Student: The target is an ImmA/IrrE family metallo-endopeptidase from Limosilactobacillus. Its site is a patch of strands and adjoining loops, faced by a 74-residue minibinder.

Target sequence: MDREEMLWDLSNVAAKHDIKVHWADVLSVYTPPACSIDTRIICMNQNWHRPKEIPFQFAHELAHIIYGAPEDLCFYTATFTGKSSVEYKANVGAVKILVPYYCSETDKKNVNLYNFERQYLIPDYLTGVVKEQFQEYFVDRNHLLEINELK

Starting binder: SIPGLVRFLFELISEAERKDPDNEEVKRIRREAEALVARAGEMSPAEVRAGLTDLIKRILRALFDYRDREAARQ

How do they meet?

Tutor: All structures and binding outcomes here are computed predictions, not laboratory measurements. The binder's first helix lies along the target's Asp25 to Ser28 loop and reaches Phe75. Its third helix crosses the target's strands at His22, Ile41, Cys43 and Leu73. Each candidate is built on the current lead, initially this starting design.

Student: What does L12Y+E15T do? In the first helix, Leu12 rests on target Leu27, while Glu15 hydrogen-bonds to target His22, touches Val26 and sits near Asp25.

Tutor: It scores below the start, which remains the lead. No reliable bound arrangement emerges. Tyrosine may be too large, or threonine too short, but their effects cannot be separated.

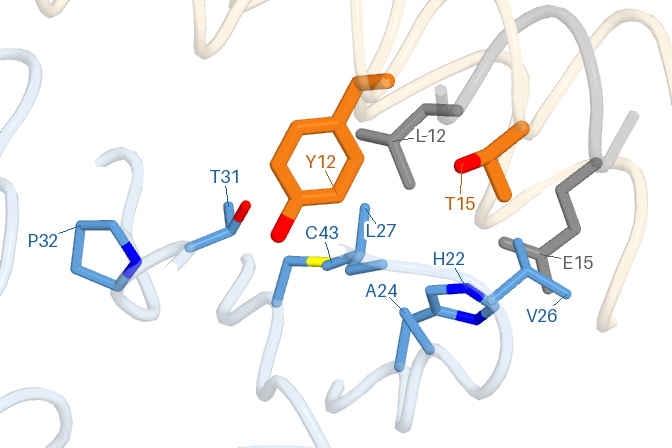
L12Y+E15T, with old side chains gray, new ones orange and target residues blue, including His22, Val26 and Leu27. Each close-up shows one of several predicted models, with close polar atoms joined by dashes; the text goes by what most predictions agree on, which may be fewer bonds.

Student: And R67D? Arg67, in the third helix, hydrogen-bonds to the backbone of target Val21.

Tutor: This candidate is far more likely to bind, by the model, and becomes the current lead. Asp67 hydrogen-bonds to target His22. Binder Arg61 gains contact with target Ile41, while binder Phe64 leaves target Val21, His22 and Ile41. A short carboxylate probably suits the histidine ring, and may sit more comfortably than a positive arginine near target Lys20.

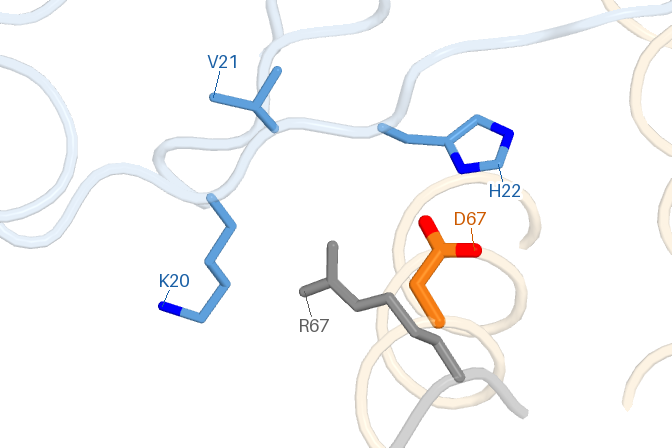
R67D beside target Lys20, Val21 and His22.

Student: What about T53V+L63Q? Binder Thr53 touches target Leu73, and binder Leu63 lies against target His22.

Tutor: The pair scores below the current lead. Val53 has no stable partner, though Gln63 still meets the histidine. Either the lost contact or the added polarity at 63 could be responsible.

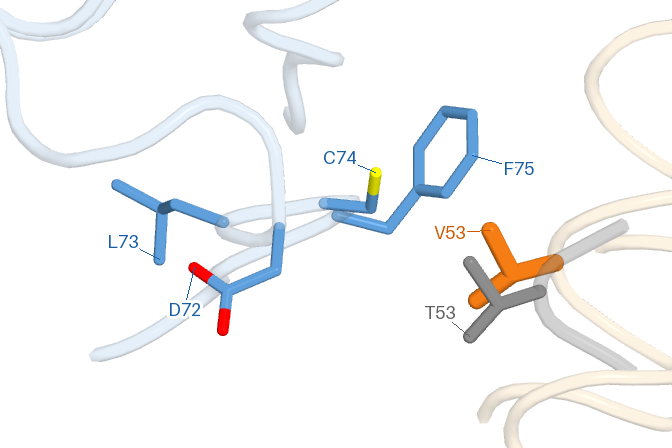
T53V with target Asp72, Leu73 and Phe75.

Student: L63S+D67S changes two binder residues at target His22, the leucine against it and the aspartate bonded to it. How does that fare?

Tutor: By the model, binding is much less likely. Ser63 still touches the histidine, but Ser67 only grazes it, without the hydrogen bond. Two small serines probably surround the ring less well.

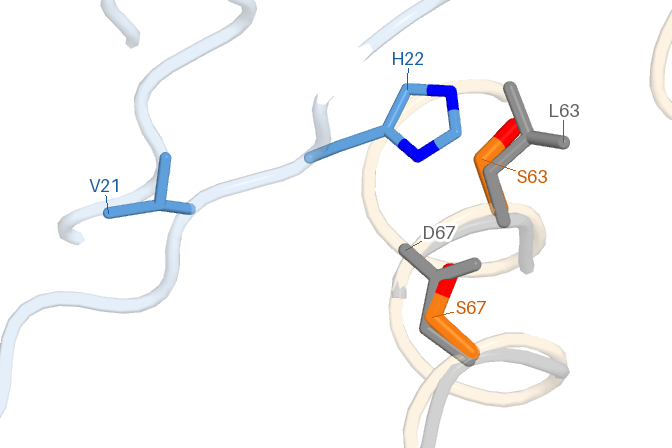
L63S+D67S near target Val21 and His22.

Student: And E15N+D67E? Both old residues hydrogen-bond to target His22, and binder Glu15 also touches target Val26.

Tutor: It scores far below the lead. Asn15 keeps only the valine contact, while Glu67 retains its hydrogen bond. Binder Arg18 loses its salt bridge to target Asp25, and binder Phe64 returns to its starting contacts. The longer acid may shift the third helix, though neither substitution is isolated.

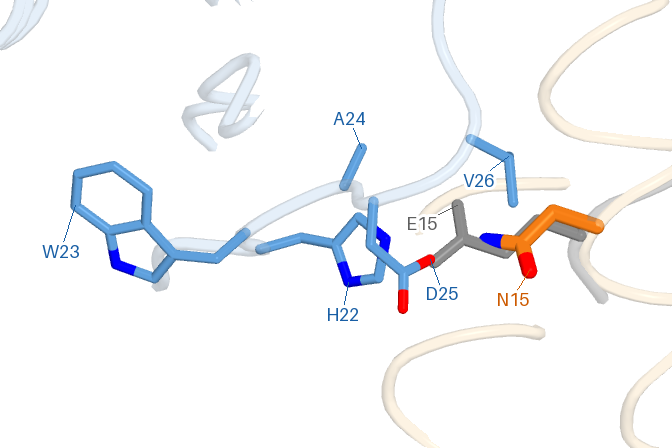
E15N with target His22, Asp25 and Val26.

Student: What happens with L12P? In the current lead, Leu12 nestles against target Leu27 and Cys43.

Tutor: The model makes this one far less likely to bind. Pro12 reaches only target Leu27, which binder Phe8 no longer touches. Proline lacks the backbone hydrogen a helix needs, so it probably distorts the helix as well as covering less surface.

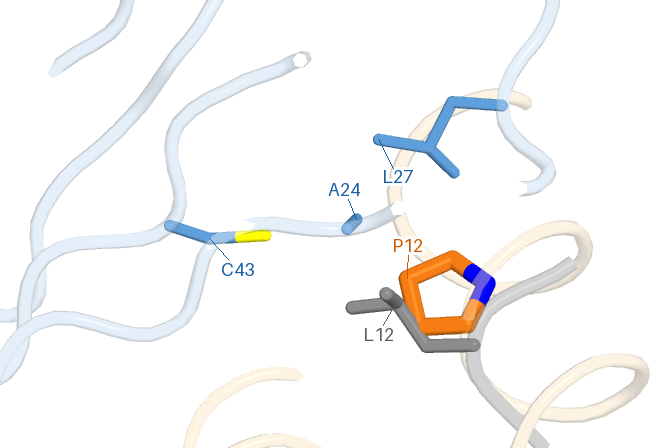
L12P facing target Ala24, Leu27 and Cys43.

Student: How about E15H+K57R? Binder Glu15 bonds to target His22, and binder Lys57 forms salt bridges with target Asp38 and Asp72.

Tutor: That scores far below the lead. His15 keeps the hydrogen bond and touches target Ala24 and Val26, while Arg57 bridges only to target Asp72. Binder Phe8 loses target Leu27 and Cys43 but gains Ala34. Either bulkier group might unsettle the neighbouring packing.

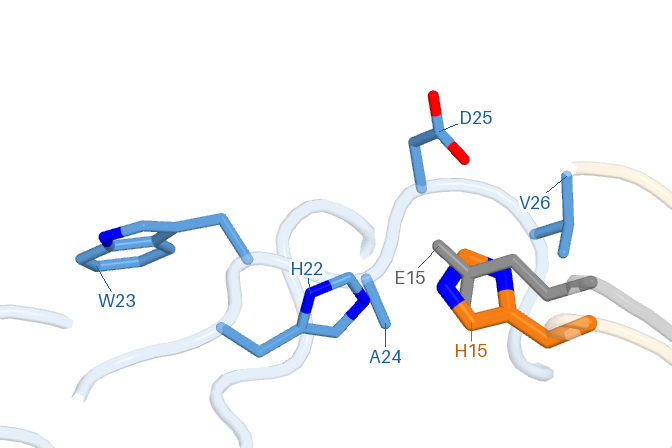
E15H among target His22, Ala24 and Val26.

Student: And K57A, replacing the lysine that pairs with those two target aspartates?

Tutor: It scores about level, so the lead stays. Ala57 merely brushes target Ser36, Thr39 and Ile41. The salt bridges apparently add little overall, perhaps because pairing charges costs them favourable contact with water.

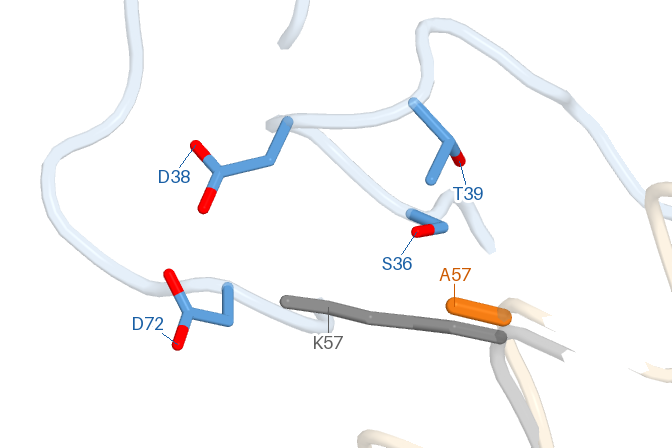
K57A near target Ser36, Asp38, Thr39 and Asp72.

Student: What does L63Q do alone, where the leucine lies against target His22?

Tutor: Binding becomes far less likely, by the model, even though Gln63 keeps that contact and adds a hydrogen bond to the histidine. This suggests that nonpolar cover matters more here than another polar partner. The contacts do not explain why the drop is smaller alongside T53V.

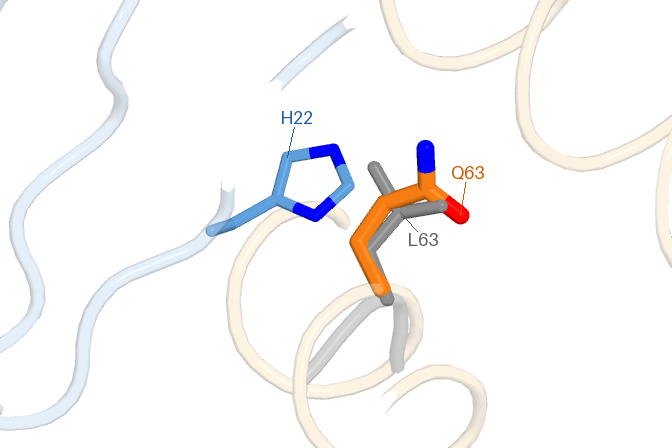
L63Q beside target His22.

Student: What of K57Y+D67A? The binder's lysine pairs with target Asp38 and Asp72, and its aspartate bonds to target His22.

Tutor: This candidate scores far below the lead, with no dependable placement on the target. Alanine's side chain cannot hydrogen-bond, and tyrosine may fit poorly, but those are inferences from chemistry alone.

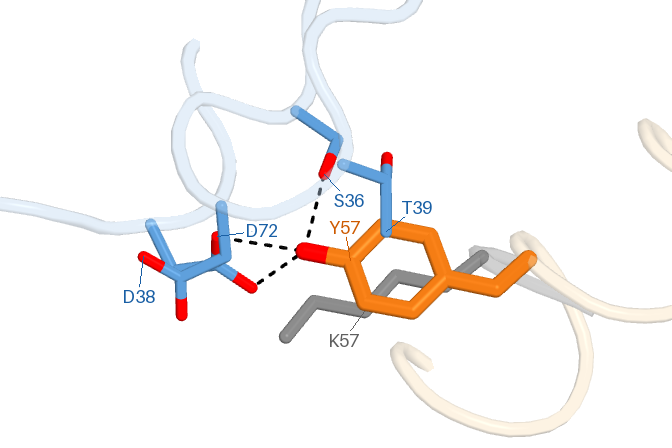
K57Y with target Ser36, Asp38 and Asp72.

Student: And L5M+R18I, both in the first helix? Leu5 touches target Phe75, and Arg18 forms a salt bridge with target Asp25.

Tutor: It scores above the current lead and replaces it, so both substitutions join R67D. Met5 stays on target Phe75, while Ile18 gives up the bridge and just skims target Val26. Binder Glu11 gains a hydrogen bond to target Thr31, and binder Phe8 trades target Leu27 for Ala34. Flexible methionine may fit the aromatic ring better, but the credit belongs to the pair.

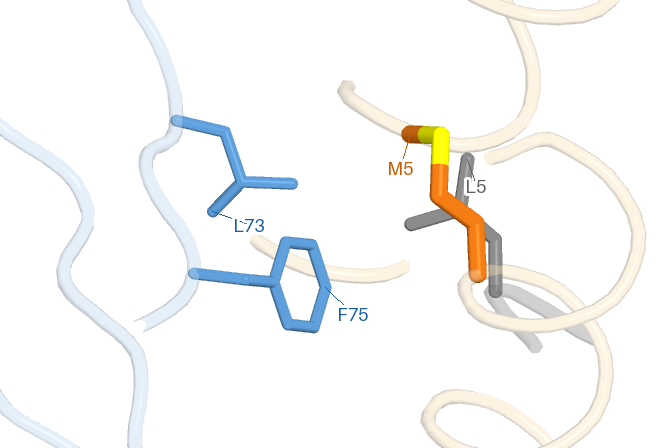
L5M next to target Leu73 and Phe75.

Student: How does L12F+D67E compare? Binder Leu12 contacts target Leu27 and Cys43, and binder Asp67 bonds to target His22.

Tutor: By the model, it is much less likely to bind. Phe12 adds target Ala24 and Glu67 keeps the hydrogen bond, but binder Leu63 loses the histidine as binder Phe64 resumes its starting contacts. Either larger side chain could be displacing useful packing.

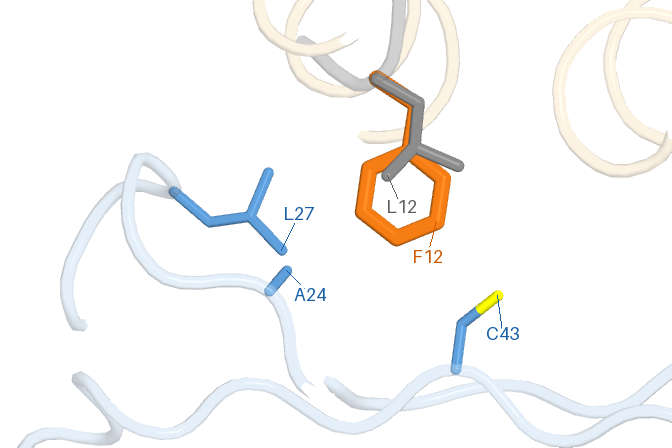
L12F facing target Ala24, Leu27 and Cys43.

Student: What about L60K+F64S? In the third helix, Leu60 sits on target Ile41 and Cys43, and Phe64 on target Lys20.

Tutor: It scores far below the lead, and the model cannot place the binder with confidence. Burying lysine's charge on a nonpolar patch is a plausible cause, though serine also removes hydrophobic surface.

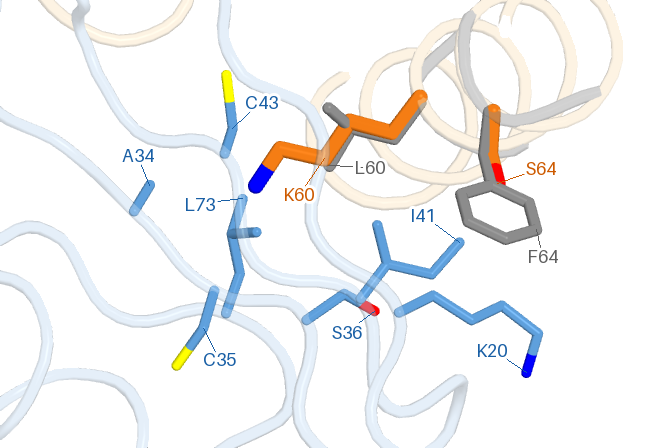
L60K+F64S, overlaid on the earlier design's pose, with target Lys20, Ile41 and Cys43.

Student: And I56T+F64W? Binder Ile56 touches target Leu73, and binder Phe64 touches target Lys20.

Tutor: The predicted chance of binding is about unchanged, and the lead stays. Thr56 and Trp64 keep the same partners. Both positions seem to allow some variety, unless opposing effects cancel.

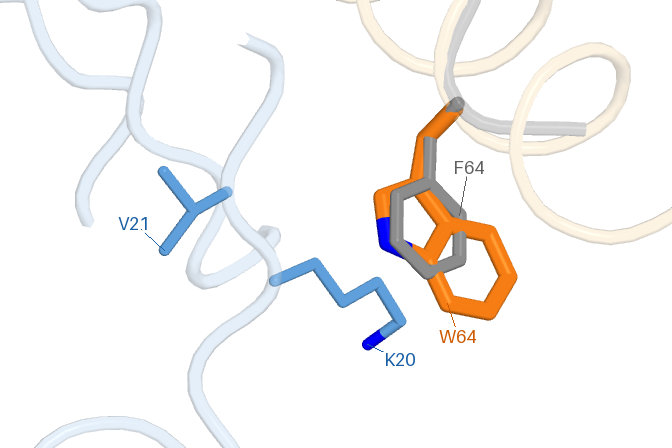
F64W beside target Lys20 and Val21.

Student: What does K57Y do by itself, in place of the lysine bridging target Asp38 and Asp72?

Tutor: It scores far below the current lead. Tyr57 lies against target Ser36, binder Leu12 loses target Cys43, and binder Phe64 again takes up its starting contacts. Since alanine is tolerated, the bulky ring is a likelier cause than the missing charge.

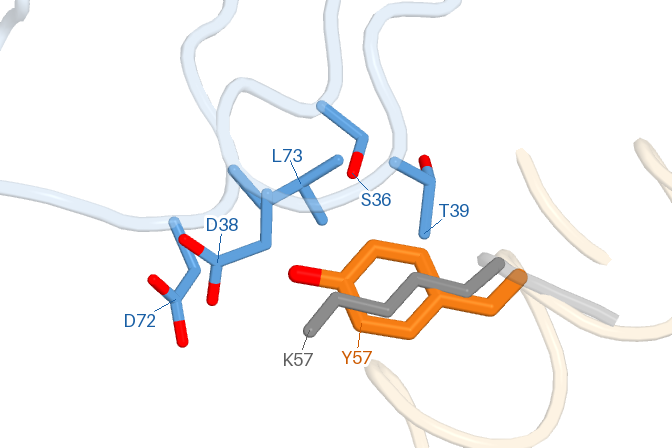
K57Y among target Ser36, Asp38, Asp72 and Leu73.

Student: How about L60M+F64V? Again, the binder's leucine meets target Ile41 and Cys43, and its phenylalanine meets target Lys20.

Tutor: This pair is more likely to bind, by the model, and both substitutions enter the current lead. Met60 spans target Cys35, Ile41, Ile42 and Cys43, while Val64 touches target Lys20 and Ile41. Binder Asp68 gains a salt bridge to that lysine, and binder Arg61 no longer holds a like charge near it. Methionine's reach and valine's compactness may together seat the helix better on the strands.

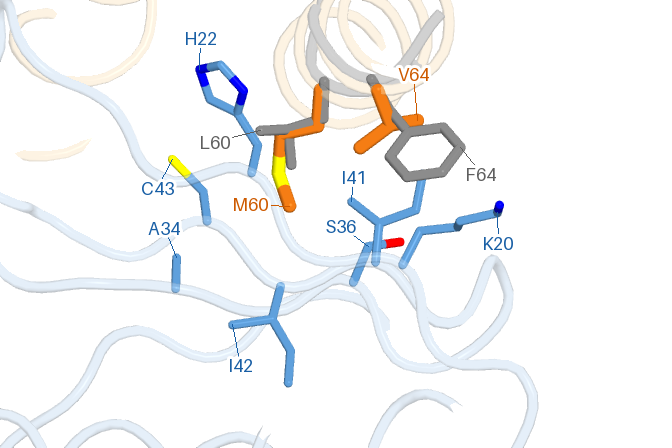
L60M+F64V with target Lys20, Ile41, Ile42 and Cys43.

Student: And M5Y+E15N? Binder Met5 rests on target Phe75, while binder Glu15 bonds to target His22 and touches Ala24 and Val26, close to Asp25.

Tutor: It scores roughly level with the lead and is not carried forward. Tyr5 touches target Leu73 and Phe75, and Asn15 keeps target His22 and Val26. Less charge repulsion and broader aromatic contact may offset the packing lost.

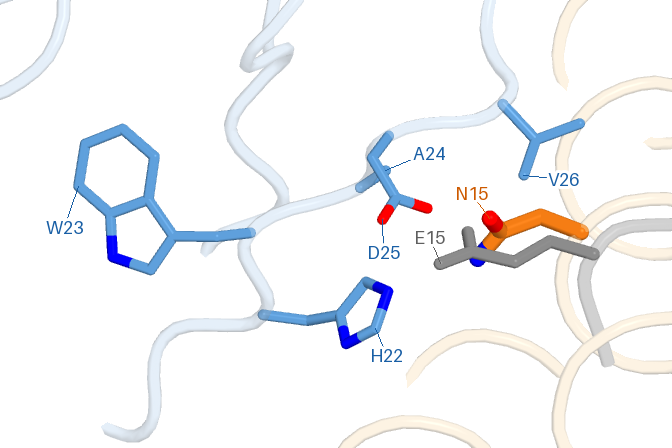
E15N near target His22, Ala24, Asp25 and Val26.

Student: What about K57Q? In this lead, Lys57 bridges only to target Asp38.

Tutor: By the model, it is about as likely to bind, so lysine stays. Gln57 hydrogen-bonds to target Ser36 and Asp38, again suggesting that the positive charge is dispensable.

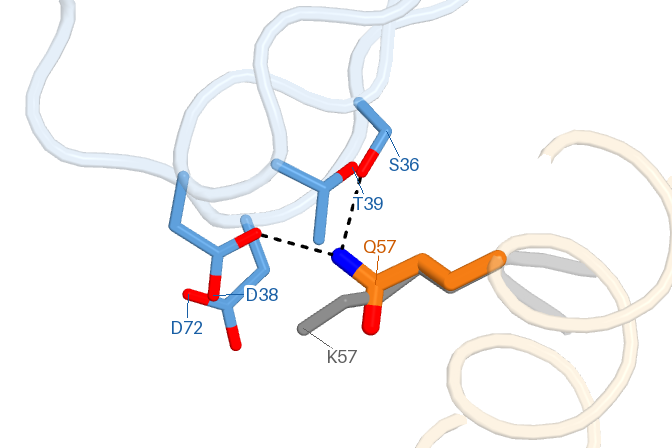
K57Q beside target Ser36, Asp38 and Asp72.

Student: Which design comes out best overall?

Tutor: The one carrying L5M+R18I+L60M+F64V+R67D, which scores far above the start and has a confidently predicted interface.

Its sequence: SIPGMVRFLFELISEAEIKDPDNEEVKRIRREAEALVARAGEMSPAEVRAGLTDLIKRIMRALVDYDDREAARQ

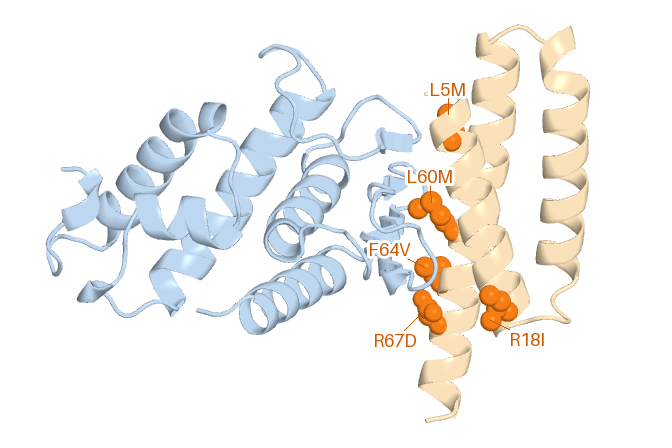
The whole final complex, with the target pale blue, the binder pale orange and side chains that differ from the start as orange spheres.

Student: So what does this target want from a binder?

Tutor: The predictions favour two kinds of partner for target His22: a short hydrogen-bonding acid, Asp67, and a nonpolar neighbour, Leu63. Single substitutions support both. Over the target's Ile41 and Cys43 patch, they favour flexible, hydrophobic Met60 together with compact Val64, with binder Asp68 pairing with target Lys20.

In the first helix, the favoured design keeps Leu12 on target Leu27 and Cys43, aromatic Phe8 on target Cys43 and Phe75, and a hydrogen-bonding residue at 15 for target His22. Binder Met5 and Ile18 are supported only as a pair. Position 57 accepts lysine, alanine or glutamine.

The predictions argue against proline at 12, glutamine at 63 and tyrosine at 57. Less certainly, because the evidence comes from paired substitutions, they disfavour aromatic rings at 12, a charge at 60 and replacing Asp67. An extra hydrogen bond or salt bridge is no guarantee: what the model appears to favour is a side chain whose size and polarity preserve the packing around it.